The target is the TrfB-related DNA-binding protein from Burkholderia.

Target sequence: MTIREINGEATITDAEFKAATERQKTKLGPTSIAAAYSVVVNGERPADVARAMGVSRQLVHRAAKQVRALHLEDKAYPPDWVEARVVAPADMLDRFRDQVERMRRKAMKLIGSE

Starting binder, a 76-residue minibinder: SNNWKELAAKFGPVEMLALIFNEVYGNGDSREKQIRKLKEILKELKEALKEDGGKSDKLKLLIDAAEEMIEELEAQ

Predicted structure:
Amino acid sequence: MTIREINGEATITDAEFKAATERQKTKLGPTSIAAAYSVVVNGERPADVARAMGVSRQLVHRAAKQVRALHLEDKAYPPDWVEARVVAPADMLDRFRDQVERMRRKAMKLIGSE
Amino acid sequence: SNNWKELAAKFGPVEMLALIFNEVYGNGDSREKQIRKLKEILKELKEALKEDGGKSDKLKLLIDAAEEMIEELEAQ
């Protein structure tokens, strides 16, 4: 019985996206915001978004990654971590969540001391 | 069995924690065996940190997590 990841990176809500992008509005152009929204909120594949918008996959990927990092910072997580959905036995998941929270606090303290 | 040094070079800290959890809690082992596995993992992580010159924040976080898991198991 193991901890297993489901479906890669999680999507975020419209409200979370708006909160994450508010600070970066002057640095993210309308194209980047739209591309990131399609990937991060709607769960569209970067390749499909790039094709639909007539932009490179690299632009879409970078925009999505930038918003995900801002979202993680809003939640007081390191910006290079990944939010994922997992399945595991309930007691194992509870222990894992507790340990991840302890690790988050220590990781954020290390970032703050740098 | 597992080469935890090589795995730690490959995965981020939370992914590594999941791998450690699966090895320790995922096999139906006795509490005593779980502690032994954690001590072996801890030894490898400490060796990897020493080889890195004590610089890796990821290894420090994982070492702390393994030590906390041992303490929790020993307190049961």

No binding has been measured here: the structures are computed, and every effect on affinity is a model's prediction.

Round 1 makes two substitutions in the binder, V to P at position 14 and A to Y at position 18. V14 sits in the loop before the first helix and lies against the target's W81; A18, one turn into that helix, touches the target's F96. Predicted affinity falls, so the starting design remains the reference. P14 keeps the W81 contact, and Y18 reaches I3 as well as F96, with a side-chain hydrogen bond to the backbone of I3. The neighboring P13, however, loses W81. A large ring may be too bulky where alanine sat, but the pair does not show which substitution costs more.

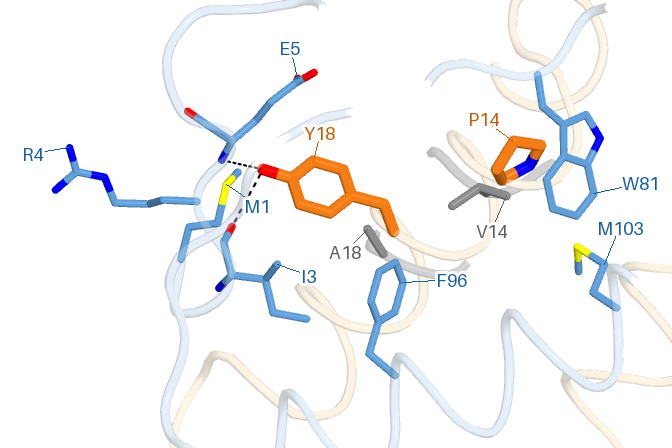
The substitutions A to Y at position 18 and V to P at position 14, with old side chains in gray, new ones in orange and target residues including I3, W81, F96 and M103 in blue. In every panel, a dashed line is a polar contact in that particular model; a bond that most other predictions lack is treated as absent in the text.

Round 2 stays in the first helix, with L to K at position 17 and F to I at position 21. L17 nestles among the target's F96, Q99, V100 and M103, while F21 covers I3, M92, R95, F96 and Q99. Predicted affinity falls steeply, and the reference is unchanged. The model no longer places this variant with confidence, so there are no new contacts to interpret. A charged lysine probably suits the greasy surface around F96 and V100 poorly; how much the smaller I21 adds to the loss cannot be separated.

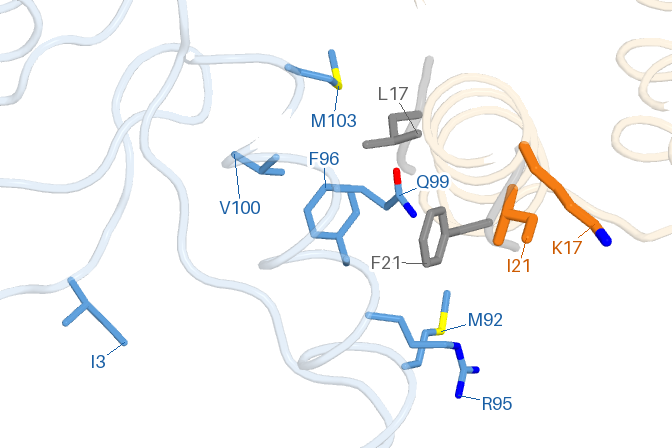
The substitutions F to I at position 21 and L to K at position 17, with target residues including I3, F96, V100 and M103.

Round 3 is a single substitution, P to F at position 13, at the end of the binder's first strand. P13 rests on the target's W81. Predicted affinity hardly moves, and P13 stays in the reference. F13 touches both W81 and M103, and binder residues E68 and E72 each gain a salt bridge to the target's R102. Against that, L17 loses M103, D57 loses L110, and A65 exchanges Q99 for M103. The gains and losses may roughly cancel.

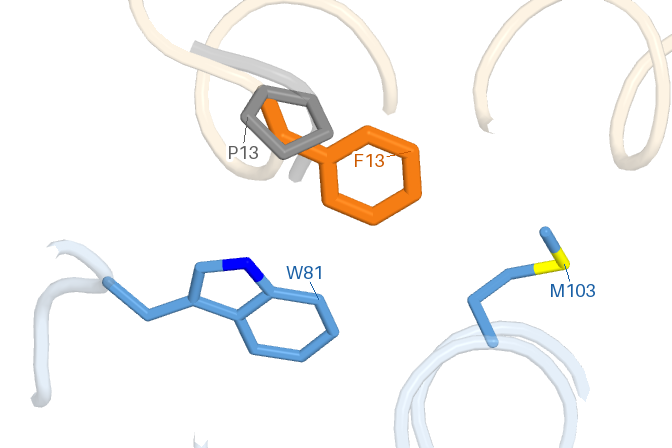
The substitution P to F at position 13, with target residues W81 and M103.

Round 4 places two tyrosines side by side in the first strand, E to Y at position 6 and L to Y at position 7. In the reference, neither E6 nor L7 has a steady contact with the target. Predicted affinity is essentially unchanged, and neither tyrosine is carried forward. Y6 and Y7 find no steady partner either, which probably explains why so large a change in side chain matters so little.

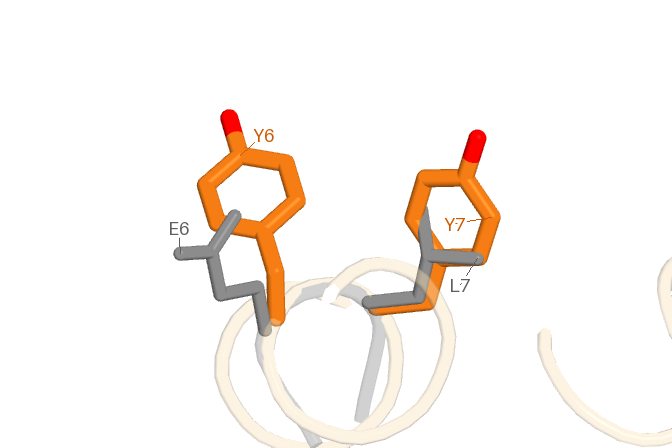
The substitutions E to Y at position 6 and L to Y at position 7, with no target residue close enough to be drawn.

Round 5 combines E to Y at position 6 with L to V at position 62. E6 is free of the target, and L62, in the binder's third helix, only grazes M103. Predicted affinity stays level, and the reference stands. Y6 again makes no steady contact, and V62 keeps the same marginal touch on M103, while P13 picks up a contact with that methionine. Trimming one greasy side chain to another at the edge of the interface probably changes little.

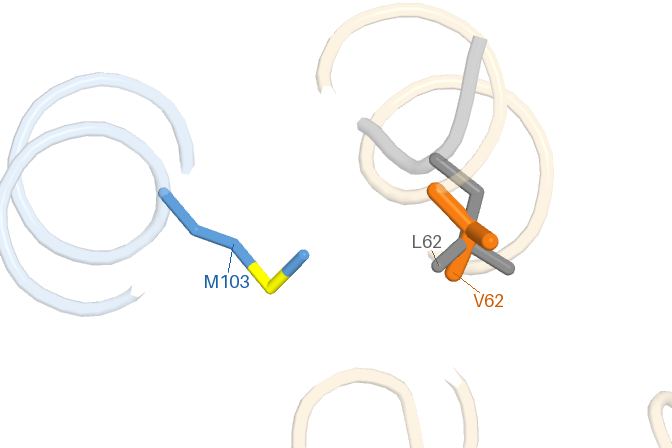
The substitution L to V at position 62, with target residue M103.

Round 6 takes L to Y at position 7 by itself. L7 lies in the first strand, without a steady target contact. Predicted affinity is again about the same, and L7 is retained. Y7 has nothing steady to hold on the target, so its ring and hydroxyl probably have no opportunity to contribute in this pose.

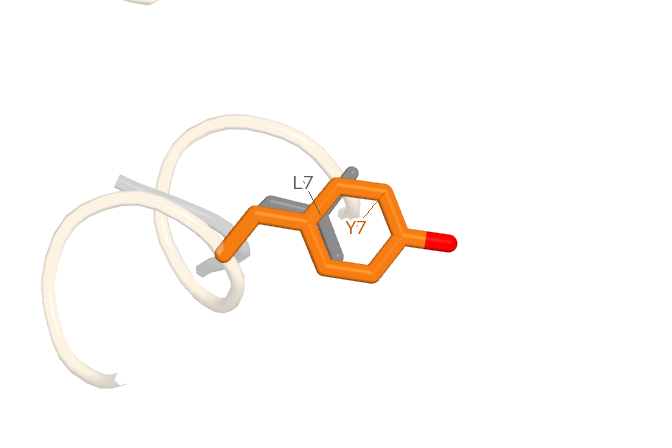
The substitution L to Y at position 7, with no target residue close enough to be drawn.

Round 7 pairs G to I at position 12 with V to P at position 14. G12, near the end of the first strand, has no steady target contact; V14 leans on the target's W81. Predicted affinity rises, and both substitutions enter the reference. I12 now covers W81 and V82, P14 keeps its place against W81, and E68 gains a salt bridge to R102. A greasy side chain where glycine offered none probably helps beside W81 and V82. The gain still belongs to the pair, although P14, also present in round 1, is evidently compatible with a better prediction.

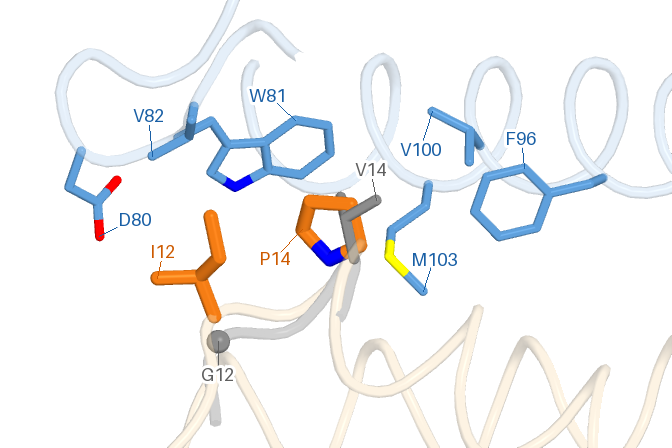
The substitutions V to P at position 14 and G to I at position 12, with target residues including W81, V82, V100 and M103.

Round 8 works on this new reference, with E to Y at position 6 and F to I at position 11. Both old residues are in the first strand, and neither E6 nor F11 has a steady target contact. Predicted affinity is unchanged within the model's resolution, and neither substitution is kept. Y6 and I11 are equally without partners, and the only gain is a contact between P13 and M103. With both positions away from the target, their chemistry probably has little to act on.

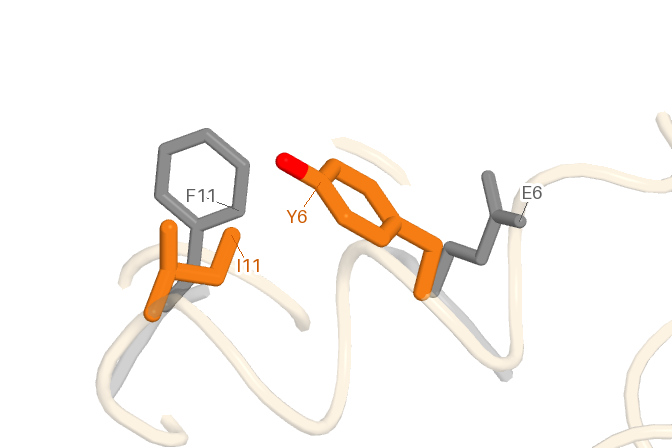
The substitutions E to Y at position 6 and F to I at position 11, with no target residue close enough to be drawn.

Round 9 brings together L to Y at position 7 and P to F at position 13. In the reference, L7 has no steady contact, and P13 only skims the target's W81 and M103. Predicted affinity rises, and Y7 and F13 join I12 and P14 in the reference. The binder also shifts on the target. F13 now reaches E5, V82, A84, V86, F96 and V100, and its backbone hydrogen-bonds with that of V82. Y7 touches A90 and forms a backbone-to-backbone hydrogen bond with A88; A9 forms one with V86. E6 gains contacts with V87 and A88, while I12 loses V82. The large aromatic ring of F13 probably suits this greasy pocket. Each substitution alone was neutral on the starting design, but that background lacked I12 and P14, so the credit cannot be divided.

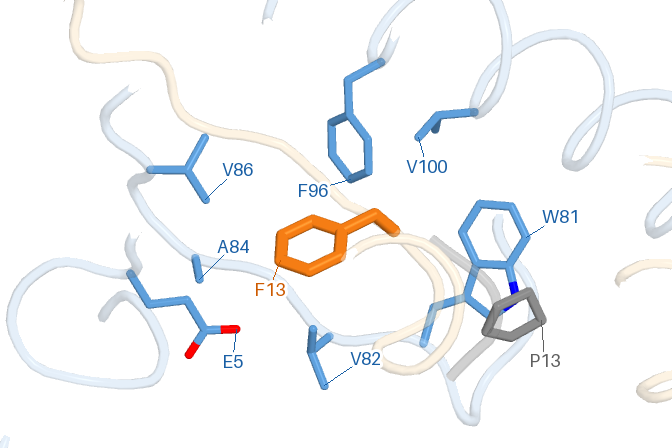
The substitution P to F at position 13, with the old binder laid onto the new pose and target residues including V82, V86, F96 and V100.

Round 10 tests E to Y at position 6 with F to S at position 13. In the shifted pose, E6 has a salt bridge to the target's R4 and touches V87 and A88, while F13 fills the pocket lined by V82, A84, V86, F96 and V100. Predicted affinity falls, and E6 and F13 stay. The pose moves again: Y6 has no steady contact, S13 just brushes W81 and M103, and the backbone hydrogen bonds of Y7, A9 and position 13 are lost. A small polar serine probably cannot fill a greasy pocket, though the loss of E6's charge may contribute too.

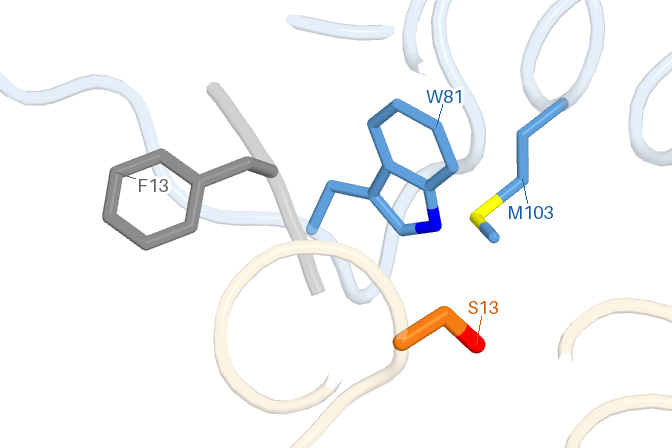
The substitution F to S at position 13, with the old binder laid onto the new pose and target residues W81 and M103.

Round 11 turns to the third helix, with L to R at position 61 and E to I at position 68. L61 lies over the target's K106, A107 and L110; E68 hydrogen-bonds to Q99 and forms salt bridges to R102 and K106. Predicted affinity drops sharply, and the reference holds. The model does not settle on a reliable placement. Both substitutions make the charge balance worse beside a positive patch, one adding a positive charge and the other removing a negative one, which is a likely reason for the drop.

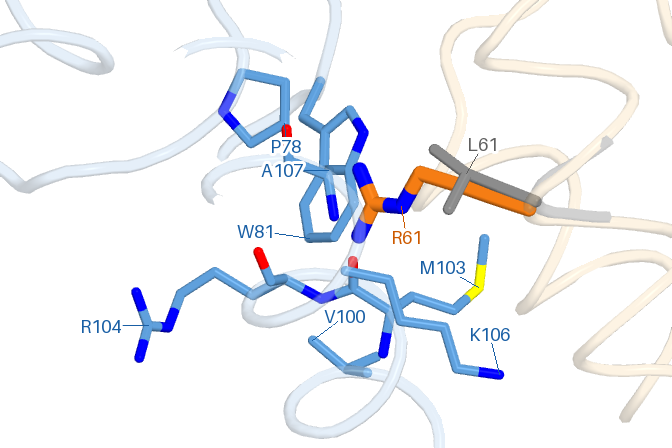
The substitution L to R at position 61, with the variant laid onto the earlier design's pose and target residues including M103, K106 and A107.

Round 12 isolates position 13, with F to L. F13 occupies the pocket between V82 and V100, and its backbone pairs with V82. Predicted affinity falls by a large margin, and F13 remains. The pose shifts, leaving L13 against W81 and M103. E6 loses V87 and A88, and Y7 loses its backbone hydrogen bond to A88. Leucine is greasy too, so greasiness alone does not seem to be enough; the larger aromatic ring is probably what holds this pose.

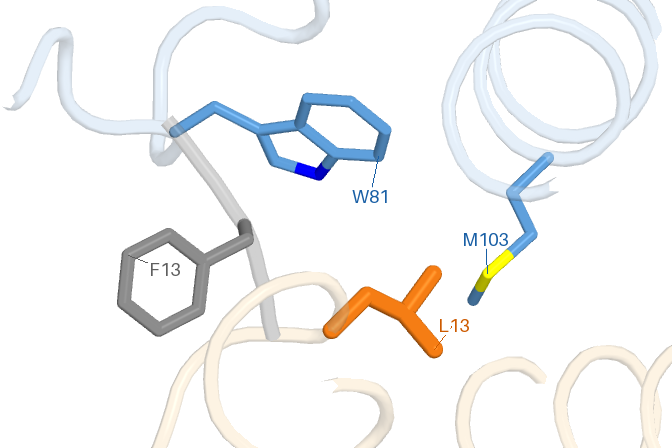
The substitution F to L at position 13, with the old binder laid onto the new pose and target residues W81 and M103.

Round 13 joins Y to W at position 25 and L to K at position 61. Y25, in the first helix, makes only marginal contact with the target's M1, M92 and R95, while L61 covers K106, A107 and L110. Predicted affinity falls heavily, and both old residues stay. No dependable pose emerges. A lysine facing K106 probably brings repulsion where L61 offered greasy contact, but the part played by W25 is unknown.

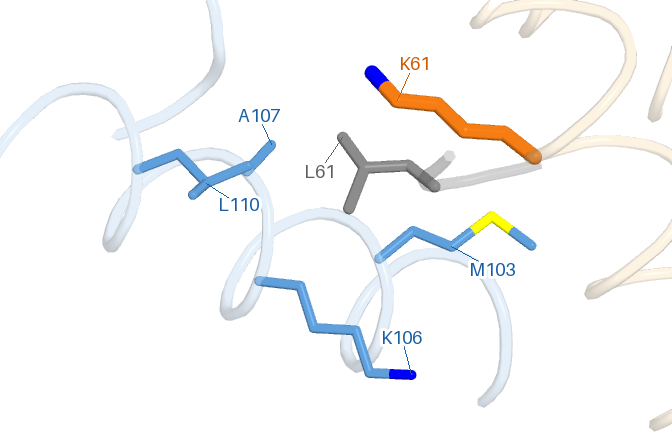
The substitution L to K at position 61, with target residues M103, K106, A107 and L110.

Round 14 puts two acids in the first helix, F to E at position 21 and Y to D at position 25. F21 lies over the target's I3, R95, F96 and Q99; Y25 has its marginal contacts with M1, M92 and R95. Predicted affinity collapses, and the reference is unchanged. The model again loses confidence in where the binder sits. R95 might have welcomed an acid, but a charged side chain probably cannot replace a ring against I3 and F96.

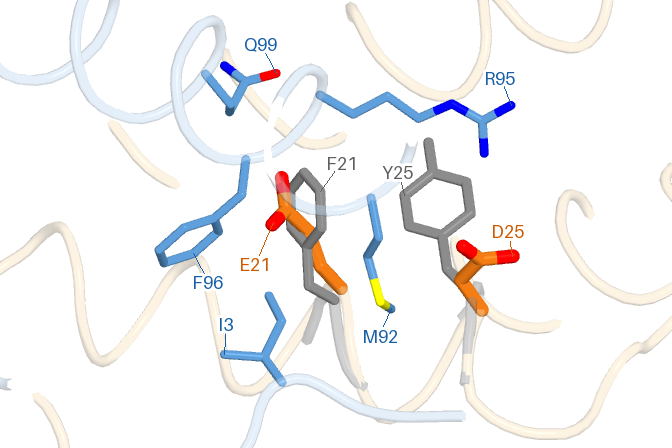
The substitutions F to E at position 21 and Y to D at position 25, with the variant laid onto the earlier design's pose and target residues including I3, R95 and F96.

Round 15 places leucine at two sites, F to L at position 21 and E to L at position 68. F21 covers I3, R95, F96 and Q99, and E68 holds Q99, R102 and K106 through its hydrogen bond and salt bridges. Predicted affinity is far lower, and neither leucine is kept. The placement is too uncertain to read contacts from. Losing the acid opposite R102 and K106 is a plausible cause, but the smaller side chain at position 21 may matter as well.

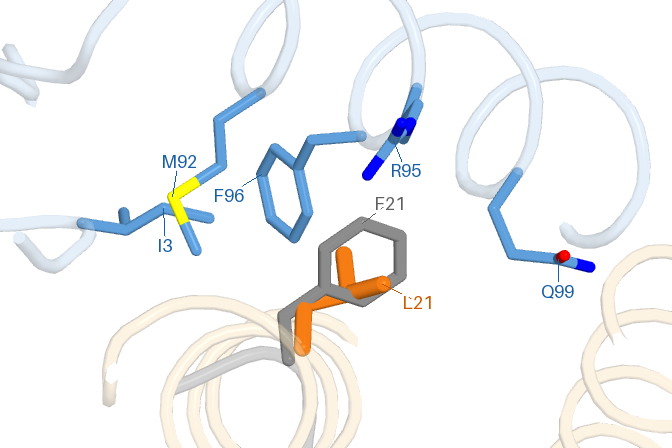
The substitution F to L at position 21, with the variant laid onto the earlier design's pose and target residues including I3, M92 and F96.

Round 16 is F to I at position 11 alone. In the shifted pose, F11 touches the target's V86, L93, F96 and R97, and its backbone hydrogen-bonds with that of A84. Predicted affinity rises, and I11 enters the reference. The backbone bond survives, as do the contacts with V86 and L93, but those with F96 and R97 disappear. Fewer contacts do not explain a gain; at most, they suggest that a smaller greasy side chain is sufficient here.

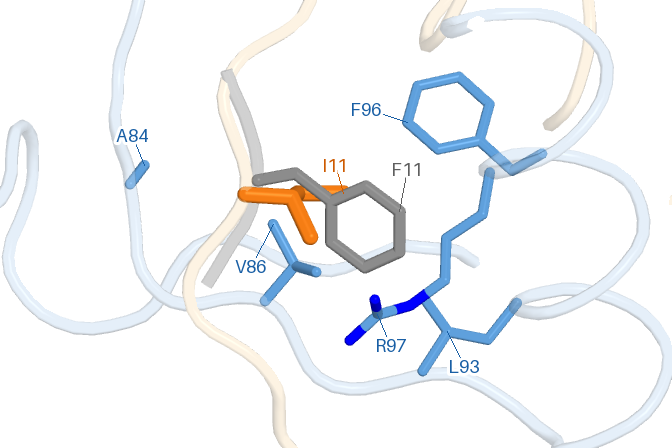
The substitution F to I at position 11, with target residues A84, V86, L93, F96 and R97.

Round 17 changes E to Q at position 6 and P to E at position 14. E6 forms its salt bridge to R4 and touches V87 and A88; P14 sits against W81 and M103. Predicted affinity plunges, and E6 and P14 stay in place. The model gives no trustworthy pose. Glutamine gives up the charge that pairs with R4, and glutamate brings charge to a greasy spot; either could plausibly contribute.

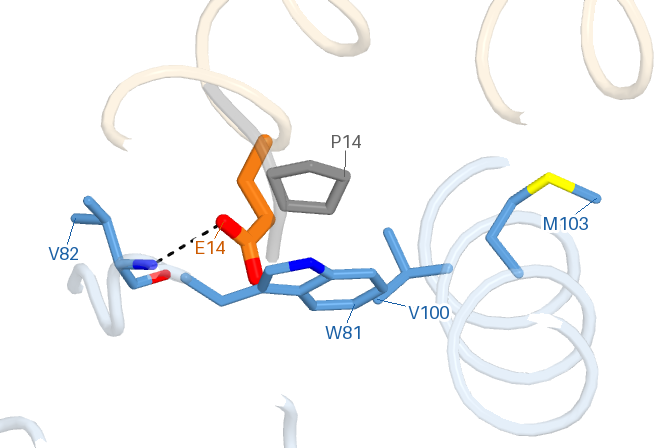
The substitution P to E at position 14, with target residues W81, V82, V100 and M103.

Round 18 combines A to Y at position 8 with Y to Q at position 25. A8, in the first strand, lightly touches the target's R85, V86 and V87, and Y25 has only its marginal contacts. Predicted affinity stays where it was, and neither substitution is adopted. Y8 reaches I6 and V87, Q25 hydrogen-bonds to R95, and K10 gains a side-chain hydrogen bond to the backbone of T11. Why these additions bring no gain is not clear from the contacts.

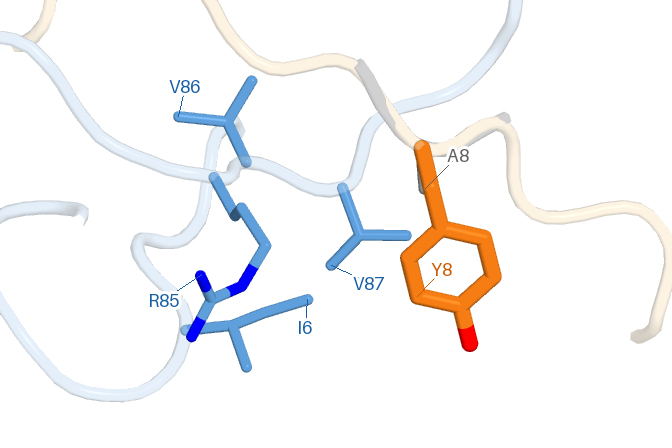
The substitution A to Y at position 8, with target residues I6, R85, V86 and V87.

The best design overall is the reference set in round 16. It carries Y7, I11, I12, F13 and P14, and its predicted affinity is far above that of the starting binder.

Final binder: SNNWKEYAAKIIFPEMLALIFNEVYGNGDSREKQIRKLKEILKELKEALKEDGGKSDKLKLLIDAAEEMIEELEAQ

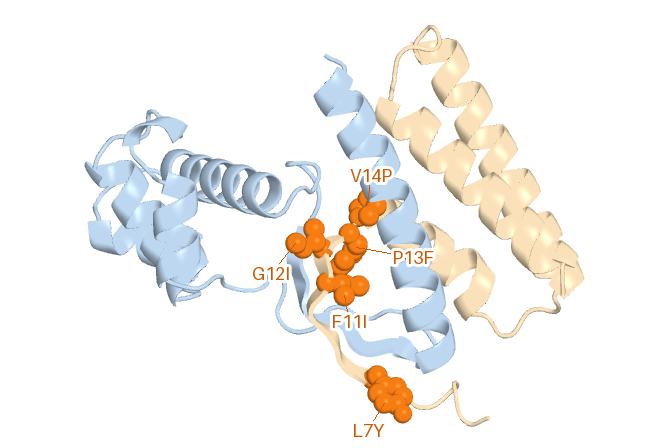
The whole final complex, with the target in pale blue, the binder in pale orange and the side chains that differ from the start as orange spheres.

The predictions favor a binder whose first strand runs alongside the target's strand from V82 to A90. Backbone hydrogen bonds from binder positions 5, 7, 9, 11 and 13 hold the two together. Position 13 is the clearest lesson: once the strand is docked, it wants phenylalanine, and leucine alone costs a great deal. Isoleucine is favored over phenylalanine at position 11. I12 and P14 suit the surface around W81, and Y7 accompanies F13 in the improved pose, but these residues arrived in pairs, so their separate worth is unknown. An acid at position 6 matches R4, though its value was never isolated.

On the first helix, the predictions favor greasy side chains at positions 17 and 21, facing F96 and its neighbors. Every pair that altered F21 lost heavily, whether it brought isoleucine, leucine or glutamate. Position 18 is probably best kept small, while position 25 seems to tolerate glutamine. On the third helix, L61 should stay greasy, since arginine and lysine there both accompanied large losses, and E68 should stay acidic to face R102 and K106. D64 and E72 add further salt bridges to K106 and R102. The main things to avoid are positive charge near K106, charge in the greasy contacts around F96 and W81, and anything smaller than phenylalanine at position 13.